# Mutating a minibinder against fibroblast growth factor

The target was fibroblast growth factor from Archosauria.

Target sequence: MAAAAAGNITTLPALPDDGGSGAFPPGHFKDPKRLYCKNGGFFLRINPDGRVDGVREKSDPHIKLQLQAEERGVVSIKGVNANRFLAMKEDGRLLALKCATEECFFFERLESNNYNTYRSRKYSDWYVALKRTGQYKPGPKTGPGQKAILFLPMSAKS

Starting binder sequence: EEEEEEDDDEKFSFEKDEFKYLRSSVRKILREIFKEFREIFKALFKEYGSGDMTGEEFIKELRKLIQQMFEVMEELIERILEREEELEQ

Computed backbone of the complex, before any changes:
Amino acid sequence: MAAAAAGNITTLPALPDDGGSGAFPPGHFKDPKRLYCKNGGFFLRINPDGRVDGVREKSDPHIKLQLQAEERGVVSIKGVNANRFLAMKEDGRLLALKCATEECFFFERLESNNYNTYRSRKYSDWYVALKRTGQYKPGPKTGPGQKAILFLPMSAKS
Amino acid sequence: EEEEEEDDDEKFSFEKDEFKYLRSSVRKILREIFKEFREIFKALFKEYGSGDMTGEEFIKELRKLIQQMFEVMEELIERILEREEELEQ
């Protein structure tokens, strides 16, 4: 469980071990984000029942996400309204869980085209992805170089 | 002192290389954004042409799409600038 990042409001060990100075406080240390997928222009949505998909409507209440650093380059992705953590399952399904588990952590990487990718830490060949239809793309069908895995974090202030 | 900022050929040549990179990156972003949003615009025009939406609804949705396109463009450009600042260190 991510006690170092998610379990402590003011994580005294300083989540980044590389200095601590300038480190953000845990919890809501960044404004919420919307994750805009390059493939089709959908925002990643975490529904209250735990289903994950994409929608284009900017006013949808379930595209507001909290990306929280677990450690350097690793984040959890929580639906603010659904209060659930995005998870990649062992069979490659994307869904959202009430509690963060090992399946809820993703490597966040800034790619050369200035989009981010979110690669499962536990299933390291698989990415968070959306199809052109707005449905999620199963992990086994994802890979580097696909438009489907490219996300742009955009402000979702509220 | 000069009103223009053309004091040195070496300085101009150095800034010229940075300008070419920035220009190329921005052109790529614009091309990709227009290509992606073109498909979304086509779908909107189809809904209006088939009678599935009123003219008022069409204009409202068109404005939303244009605003979204500019927001995406602006965010990507900001990321390019932040990336270039990091490379200079």

Every structure and binding effect described here was predicted by computer, and none was measured.

## Helices 2 and 3

The first variant changed the binder's E to H at position 32, E to R at position 36, Q to R at position 68 and L to F at position 76. Taken together, these mutations were predicted to make binding far weaker, so the starting design remained the parent sequence.

In the parent, E32 and E36 on helix 2 formed salt bridges with target K38. On helix 3, Q68 rested against target Y36, and L76 against target N114, Y115 and L152. The variant could not be placed reliably on the target. Removing negative charge beside a lysine was a plausible cost, but no mutation could be blamed individually.

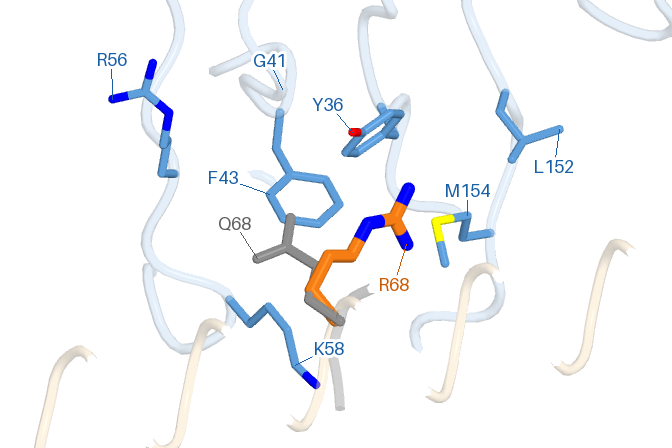
Q to R at binder position 68, with the old side chain gray, the new one orange and target residues, including Y36, F43 and R56, blue. Each close-up shows one of several predicted models, with close polar atoms joined by dashes; the discussion ignores those that don't recur across predictions.

When E was changed to V at position 71, predicted binding was poorer than for the parent sequence. The glutamate, on helix 3, had formed a salt bridge with target K58, which a short, uncharged valine cannot do. That loss probably mattered, although the variant's bound position was too uncertain to show what valine did instead. E71 was kept.

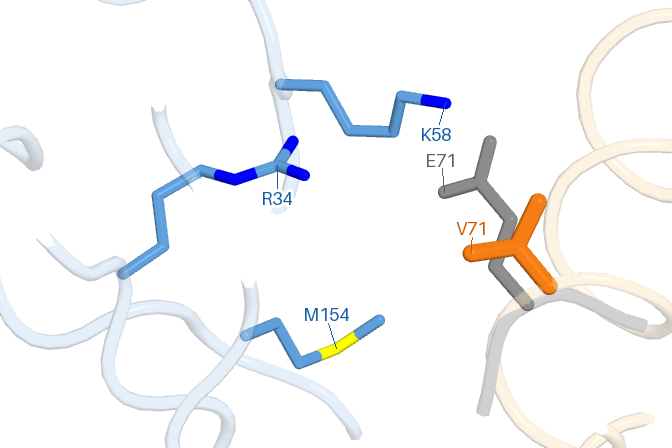
E to V at binder position 71, with target R34, K58 and M154.

## Around target N114 and N116

Under a mutation of R to L at position 79, computed affinity fell far below that of the parent sequence. This helix 3 arginine had hydrogen-bonded to target N116 and the backbone of target N114, while lying against target L152. The variant gave no dependable bound arrangement, but a leucine side chain cannot donate hydrogen bonds, which offered a likely explanation.

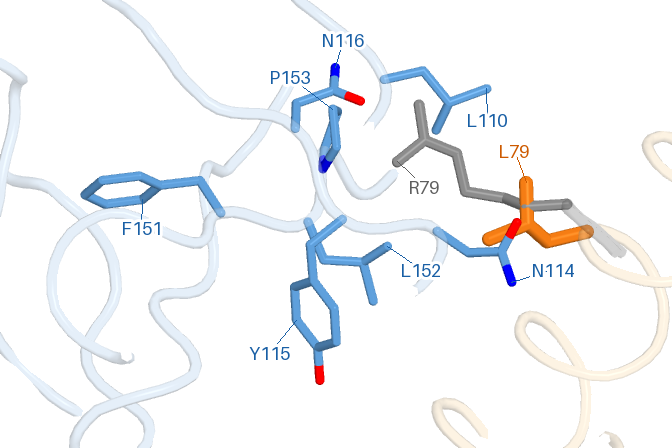
R to L at binder position 79, with target N114, N116 and L152.

With R to N at position 79, modelled binding trailed that of the parent sequence. Asparagine only grazed target N114, L152 and P153, and the arginine's hydrogen bonds were gone. Being polar was apparently insufficient here, perhaps because the side chain also needed arginine's reach. R79 was kept.

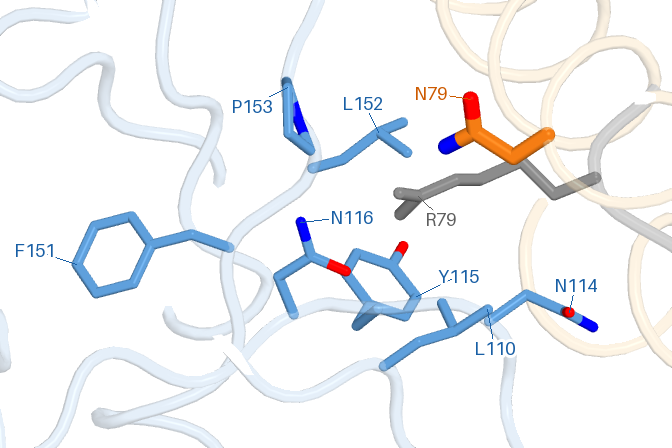
R to N at binder position 79, with target N114, N116, L152 and P153.

## Around target Y36 and K38

With D to K at position 8 and I to R at position 40, the binder was predicted to hold the target more firmly, and this variant became the parent sequence. Position 8, on helix 1, had no lasting target contact before or after. On helix 2, I40 had leaned on target R56, whereas R40 hydrogen-bonded to target Y36 and touched target G40, despite the nearby positive charge of target R56.

Binder E36 also gained a hydrogen bond to target Y36 and stopped packing against target K38, while binder F37 lost its packing against target Y36. The new hydrogen bonds may have outweighed the repulsion, but neither mutation was tested alone.

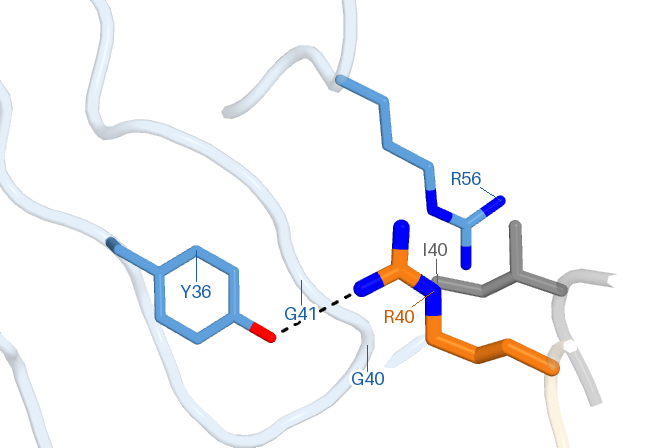
I to R at binder position 40, with target Y36, G40, G41 and R56.

The predicted consequence of E to Q at position 36 was greatly weakened binding, and the parent sequence stood. Binder E36 had lain against target Y36, hydrogen-bonded to target Y36 and Y115, and formed a salt bridge with target K38. No trustworthy placement emerged for the variant. Because glutamine has nearly the same size and can still form hydrogen bonds, the comparison pointed to the negative charge as the important feature.

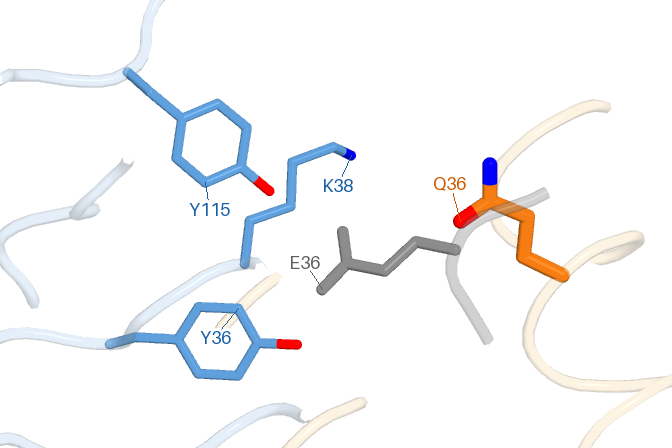
E to Q at binder position 36, with target Y36, K38 and Y115.

Taken as a pair, K to N at position 64 and V to L at position 72 were expected to loosen binding relative to the parent sequence, and were dropped. Both lay on helix 3. Binder K64 had formed a salt bridge with target E57, and asparagine made no persistent contact. Binder L72 kept valine's contacts with target Y36 and M154 and added target L152.

Meanwhile, binder Q68 moved from target Y36 to F43, and binder E36 lost its salt bridge with target K38. The extra hydrophobic contact may have been too little to repay the lost charge pairs.

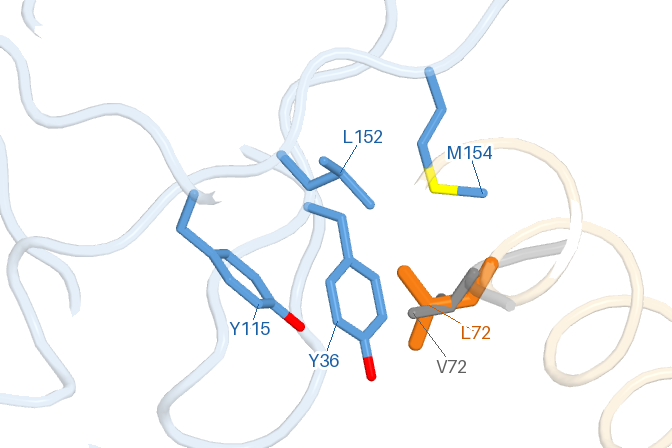
V to L at binder position 72, with target Y36, Y115, L152 and M154.

When E was changed to D at position 36, predicted binding was better, giving a new parent sequence. Aspartate gave up glutamate's contacts with target Y36 and Y115. It kept the salt bridge with target K38, settled against that lysine and formed another salt bridge with target K147. The shorter side chain seemed to put the same charge in a better place between the lysines.

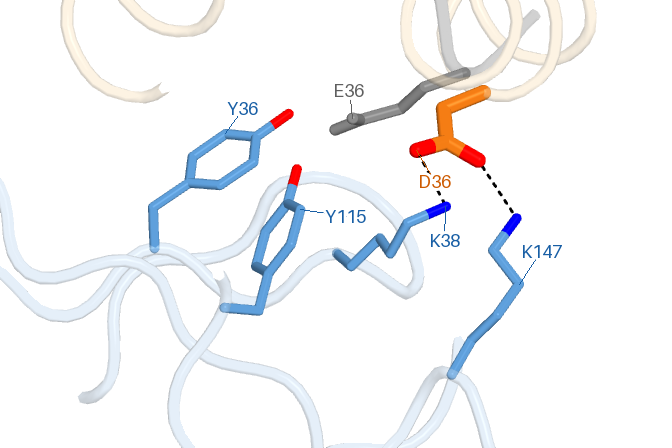
E to D at binder position 36, with target Y36, K38, Y115 and K147.

## Helix 3 and the strand around target L152

Under R to L at position 79, now made in the parent sequence carrying D36, computed affinity dropped steeply, and the mutation was discarded. Leucine still touched target L152 but lost arginine's hydrogen bonds to target N114 and N116 and its contact with target P153.

The binder shifted, bringing its S25 against target N114 and its I29 against target Y115 and L152, while its D36 lost the salt bridges with target K38 and K147. This suggested that R79 helped position the whole binder, including helix 2.

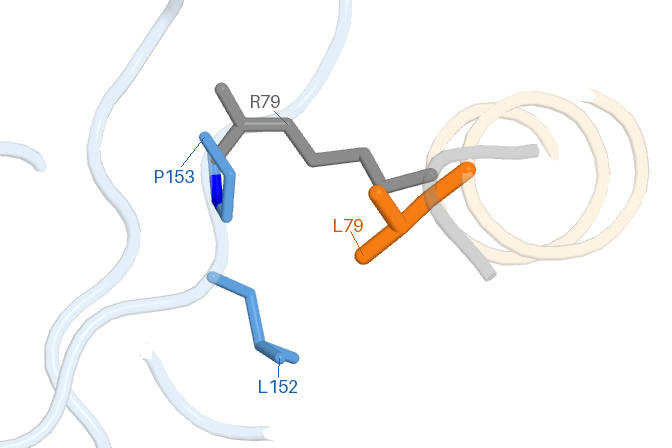
R to L at binder position 79, with target L152 and P153.

The next variant combined D to Q at position 36, E to Y at position 39, E to L at position 75 and L to D at position 76. Its modelled binding lagged far behind that of the parent sequence, which was retained.

The binder sat differently on the target. Its residue 36 left the lysines for target M154 and the backbone of S155, and its residue 39 still made no stable contact. Binder residue 75 moved from target L152 and M154 to Y36, K38, G40 and G41, while binder residue 76 left target N114, Y115 and L152 to hydrogen-bond with Y36. Neutralizing position 36 and putting charge into a largely hydrophobic contact at position 76 were both plausible causes.

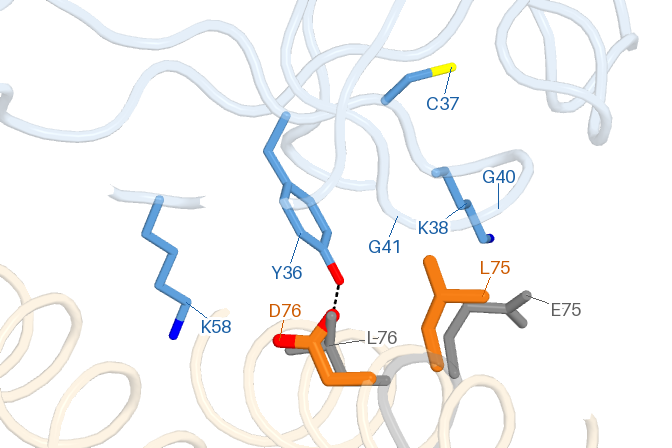
E to L at binder position 75 and L to D at position 76, with target Y36, K38, G40 and G41.

With E to I at positions 75, 78 and 84 and E to T at position 82, the binder was computed to grip the target more firmly, and all four mutations entered the parent sequence. Binder I75 lay against target L152 and M154, as glutamate had, while the other three positions had no regular target contact before or after.

The binder shifted, adding contacts from its E71 to target M154 and from its R79 to target N114. Isoleucine probably suited the nonpolar patch better than glutamate, but the gain belonged to the whole set, which also removed considerable negative charge.

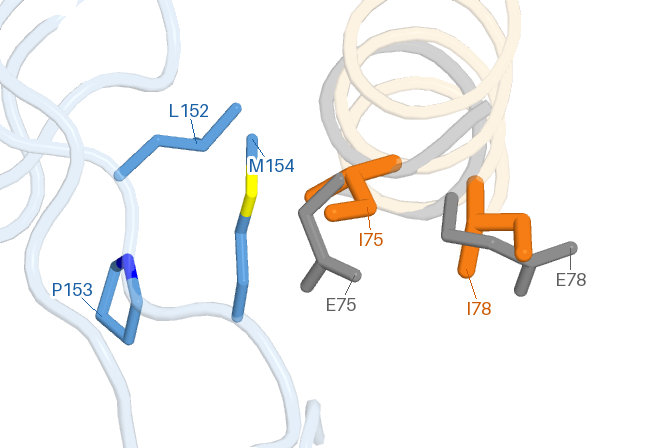
E to I at binder positions 75 and 78, with target L152, P153 and M154.

The expected consequence of F to K at position 12 with R to N at position 79 was weaker binding, so the parent sequence stayed. Position 12, in a binder loop, engaged the target consistently in neither form. The binder shifted, and its N79 kept the hydrogen bond to the backbone of target N114. It lacked arginine's bond to target N116 and its packing against target L110, N114 and L152, again suggesting that asparagine was too short.

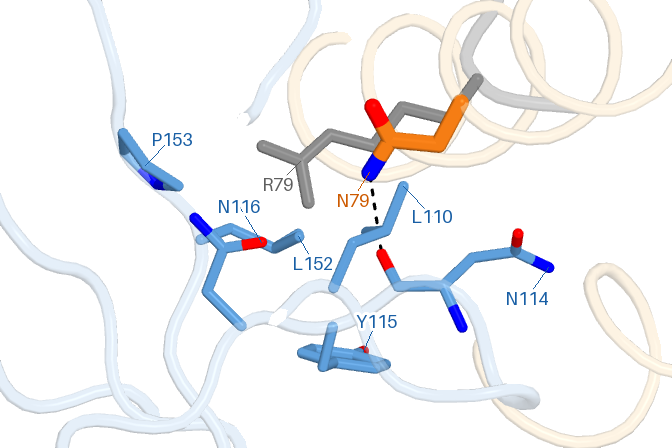
R to N at binder position 79, with target L110, N114, N116 and L152.

Taken together, E to W at position 32 and R to M at position 79 were predicted to make binding far looser than for the parent sequence, and neither was kept. The variant's placement was uncertain, leaving only chemical reasoning. Tryptophan could not replace the salt bridge to target K38, and methionine, although long, could not donate arginine's hydrogen bonds to target N114 and N116. Either loss might have contributed.

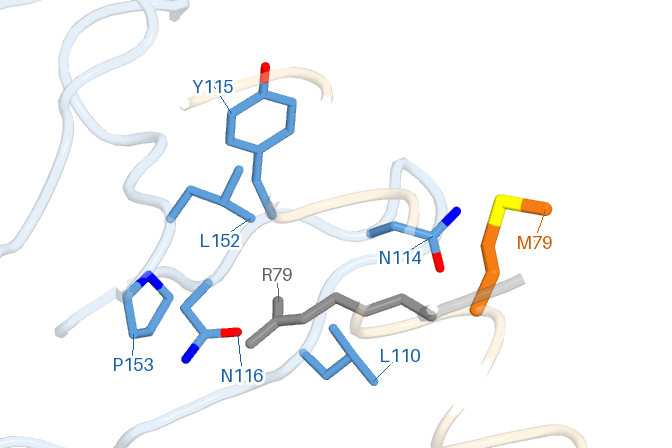
R to M at binder position 79, with target L110, N114, N116 and L152.

## Binder position 36 and the end of helix 3

When D to E at position 36, F to M at position 37, T to I at position 82 and E to I at position 86 were combined, predicted binding was poorer, leaving the parent sequence unchanged. The binder shifted, its E36 paired with target R132 instead of K38 and K147, and its R40 lost the hydrogen bond to target Y36.

Binder F37 had only brushed target Y36, and methionine made no sustained contact. Nor did positions 82 and 86, before or after. The result agreed with the earlier preference for aspartate at position 36, although this variant did not isolate it.

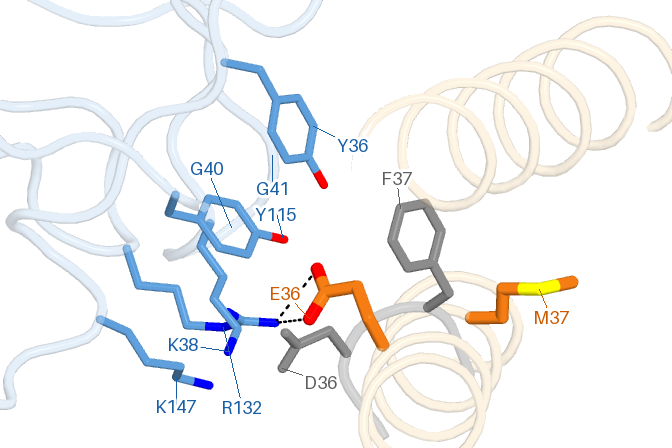
D to E at binder position 36 and F to M at position 37, with target Y36, K38, R132 and K147.

Under D to V at position 36, K to H at position 64, T to F at position 82 and E to T at position 85, computed affinity sank far below that of the parent sequence, and the variant was set aside. Binder V36 scarcely reached target K38 and could not form aspartate's salt bridges, while binder H64 lost lysine's pairing with target E57. Positions 82 and 85 still had no enduring contact.

As the binder shifted, its R40 gained contact with target G40, but its E71 lost the salt bridge with target K58. The combined loss of charge pairs was the likeliest explanation.

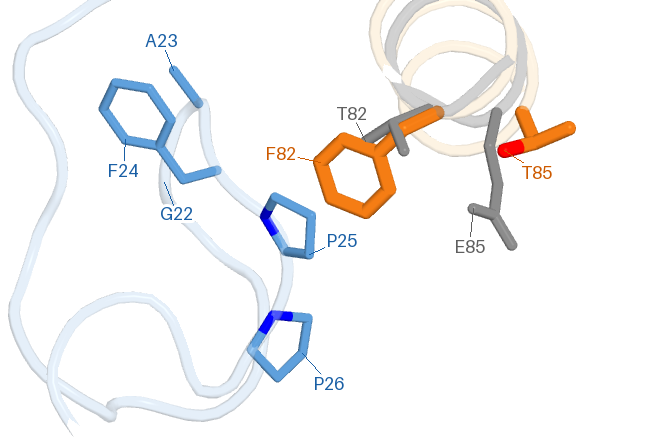
T to F at binder position 82 and E to T at position 85, with target F24, P25 and P26.

## The whole interface

The best design carried D to K at position 8, E to D at position 36, I to R at position 40, E to I at positions 75, 78 and 84, and E to T at position 82. Its predicted binding was far better than that of the starting design, and its interface was modelled with confidence.

Final binder sequence: EEEEEEDKDEKFSFEKDEFKYLRSSVRKILREIFKDFRERFKALFKEYGSGDMTGEEFIKELRKLIQQMFEVMEILIIRILTRIEELEQ

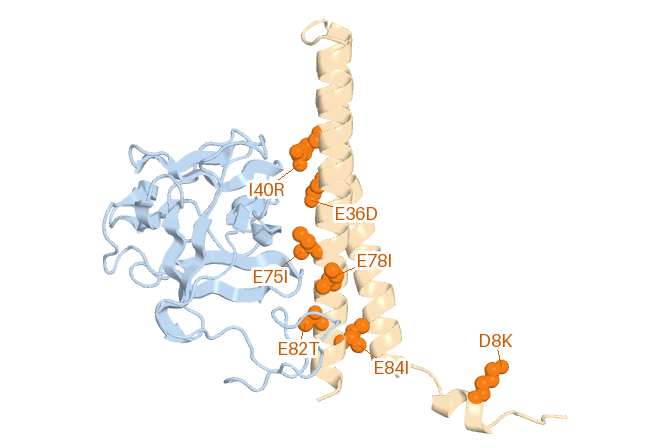
The final complex, with the target pale blue, the binder pale orange and side chains that differ from the start as orange spheres.

On helix 2, the predictions favored negative charge facing the target's lysines, with binder E32 beside target K38 and a short aspartate at position 36 between target K38 and K147. Binder R40 supplied a hydrogen bond to target Y36. On helix 3, complementary charges paired binder K64 with target E57 and binder E71 with target K58.

The favored design covered target Y36, Y115, L152 and M154 with binder Q68 and the aliphatic V72, I75 and L76. Beyond them, long hydrogen-bond donors reached the target: binder R79 to target N114 and N116, and binder R83, which was never varied, to target E111 and N114.

The predictions argued most directly against neutralizing binder position 36, putting valine at position 71, or replacing R79 with leucine or asparagine. Evidence against changing binder positions 32, 64, 68, 72 and 76 was less certain, because those mutations always came with others.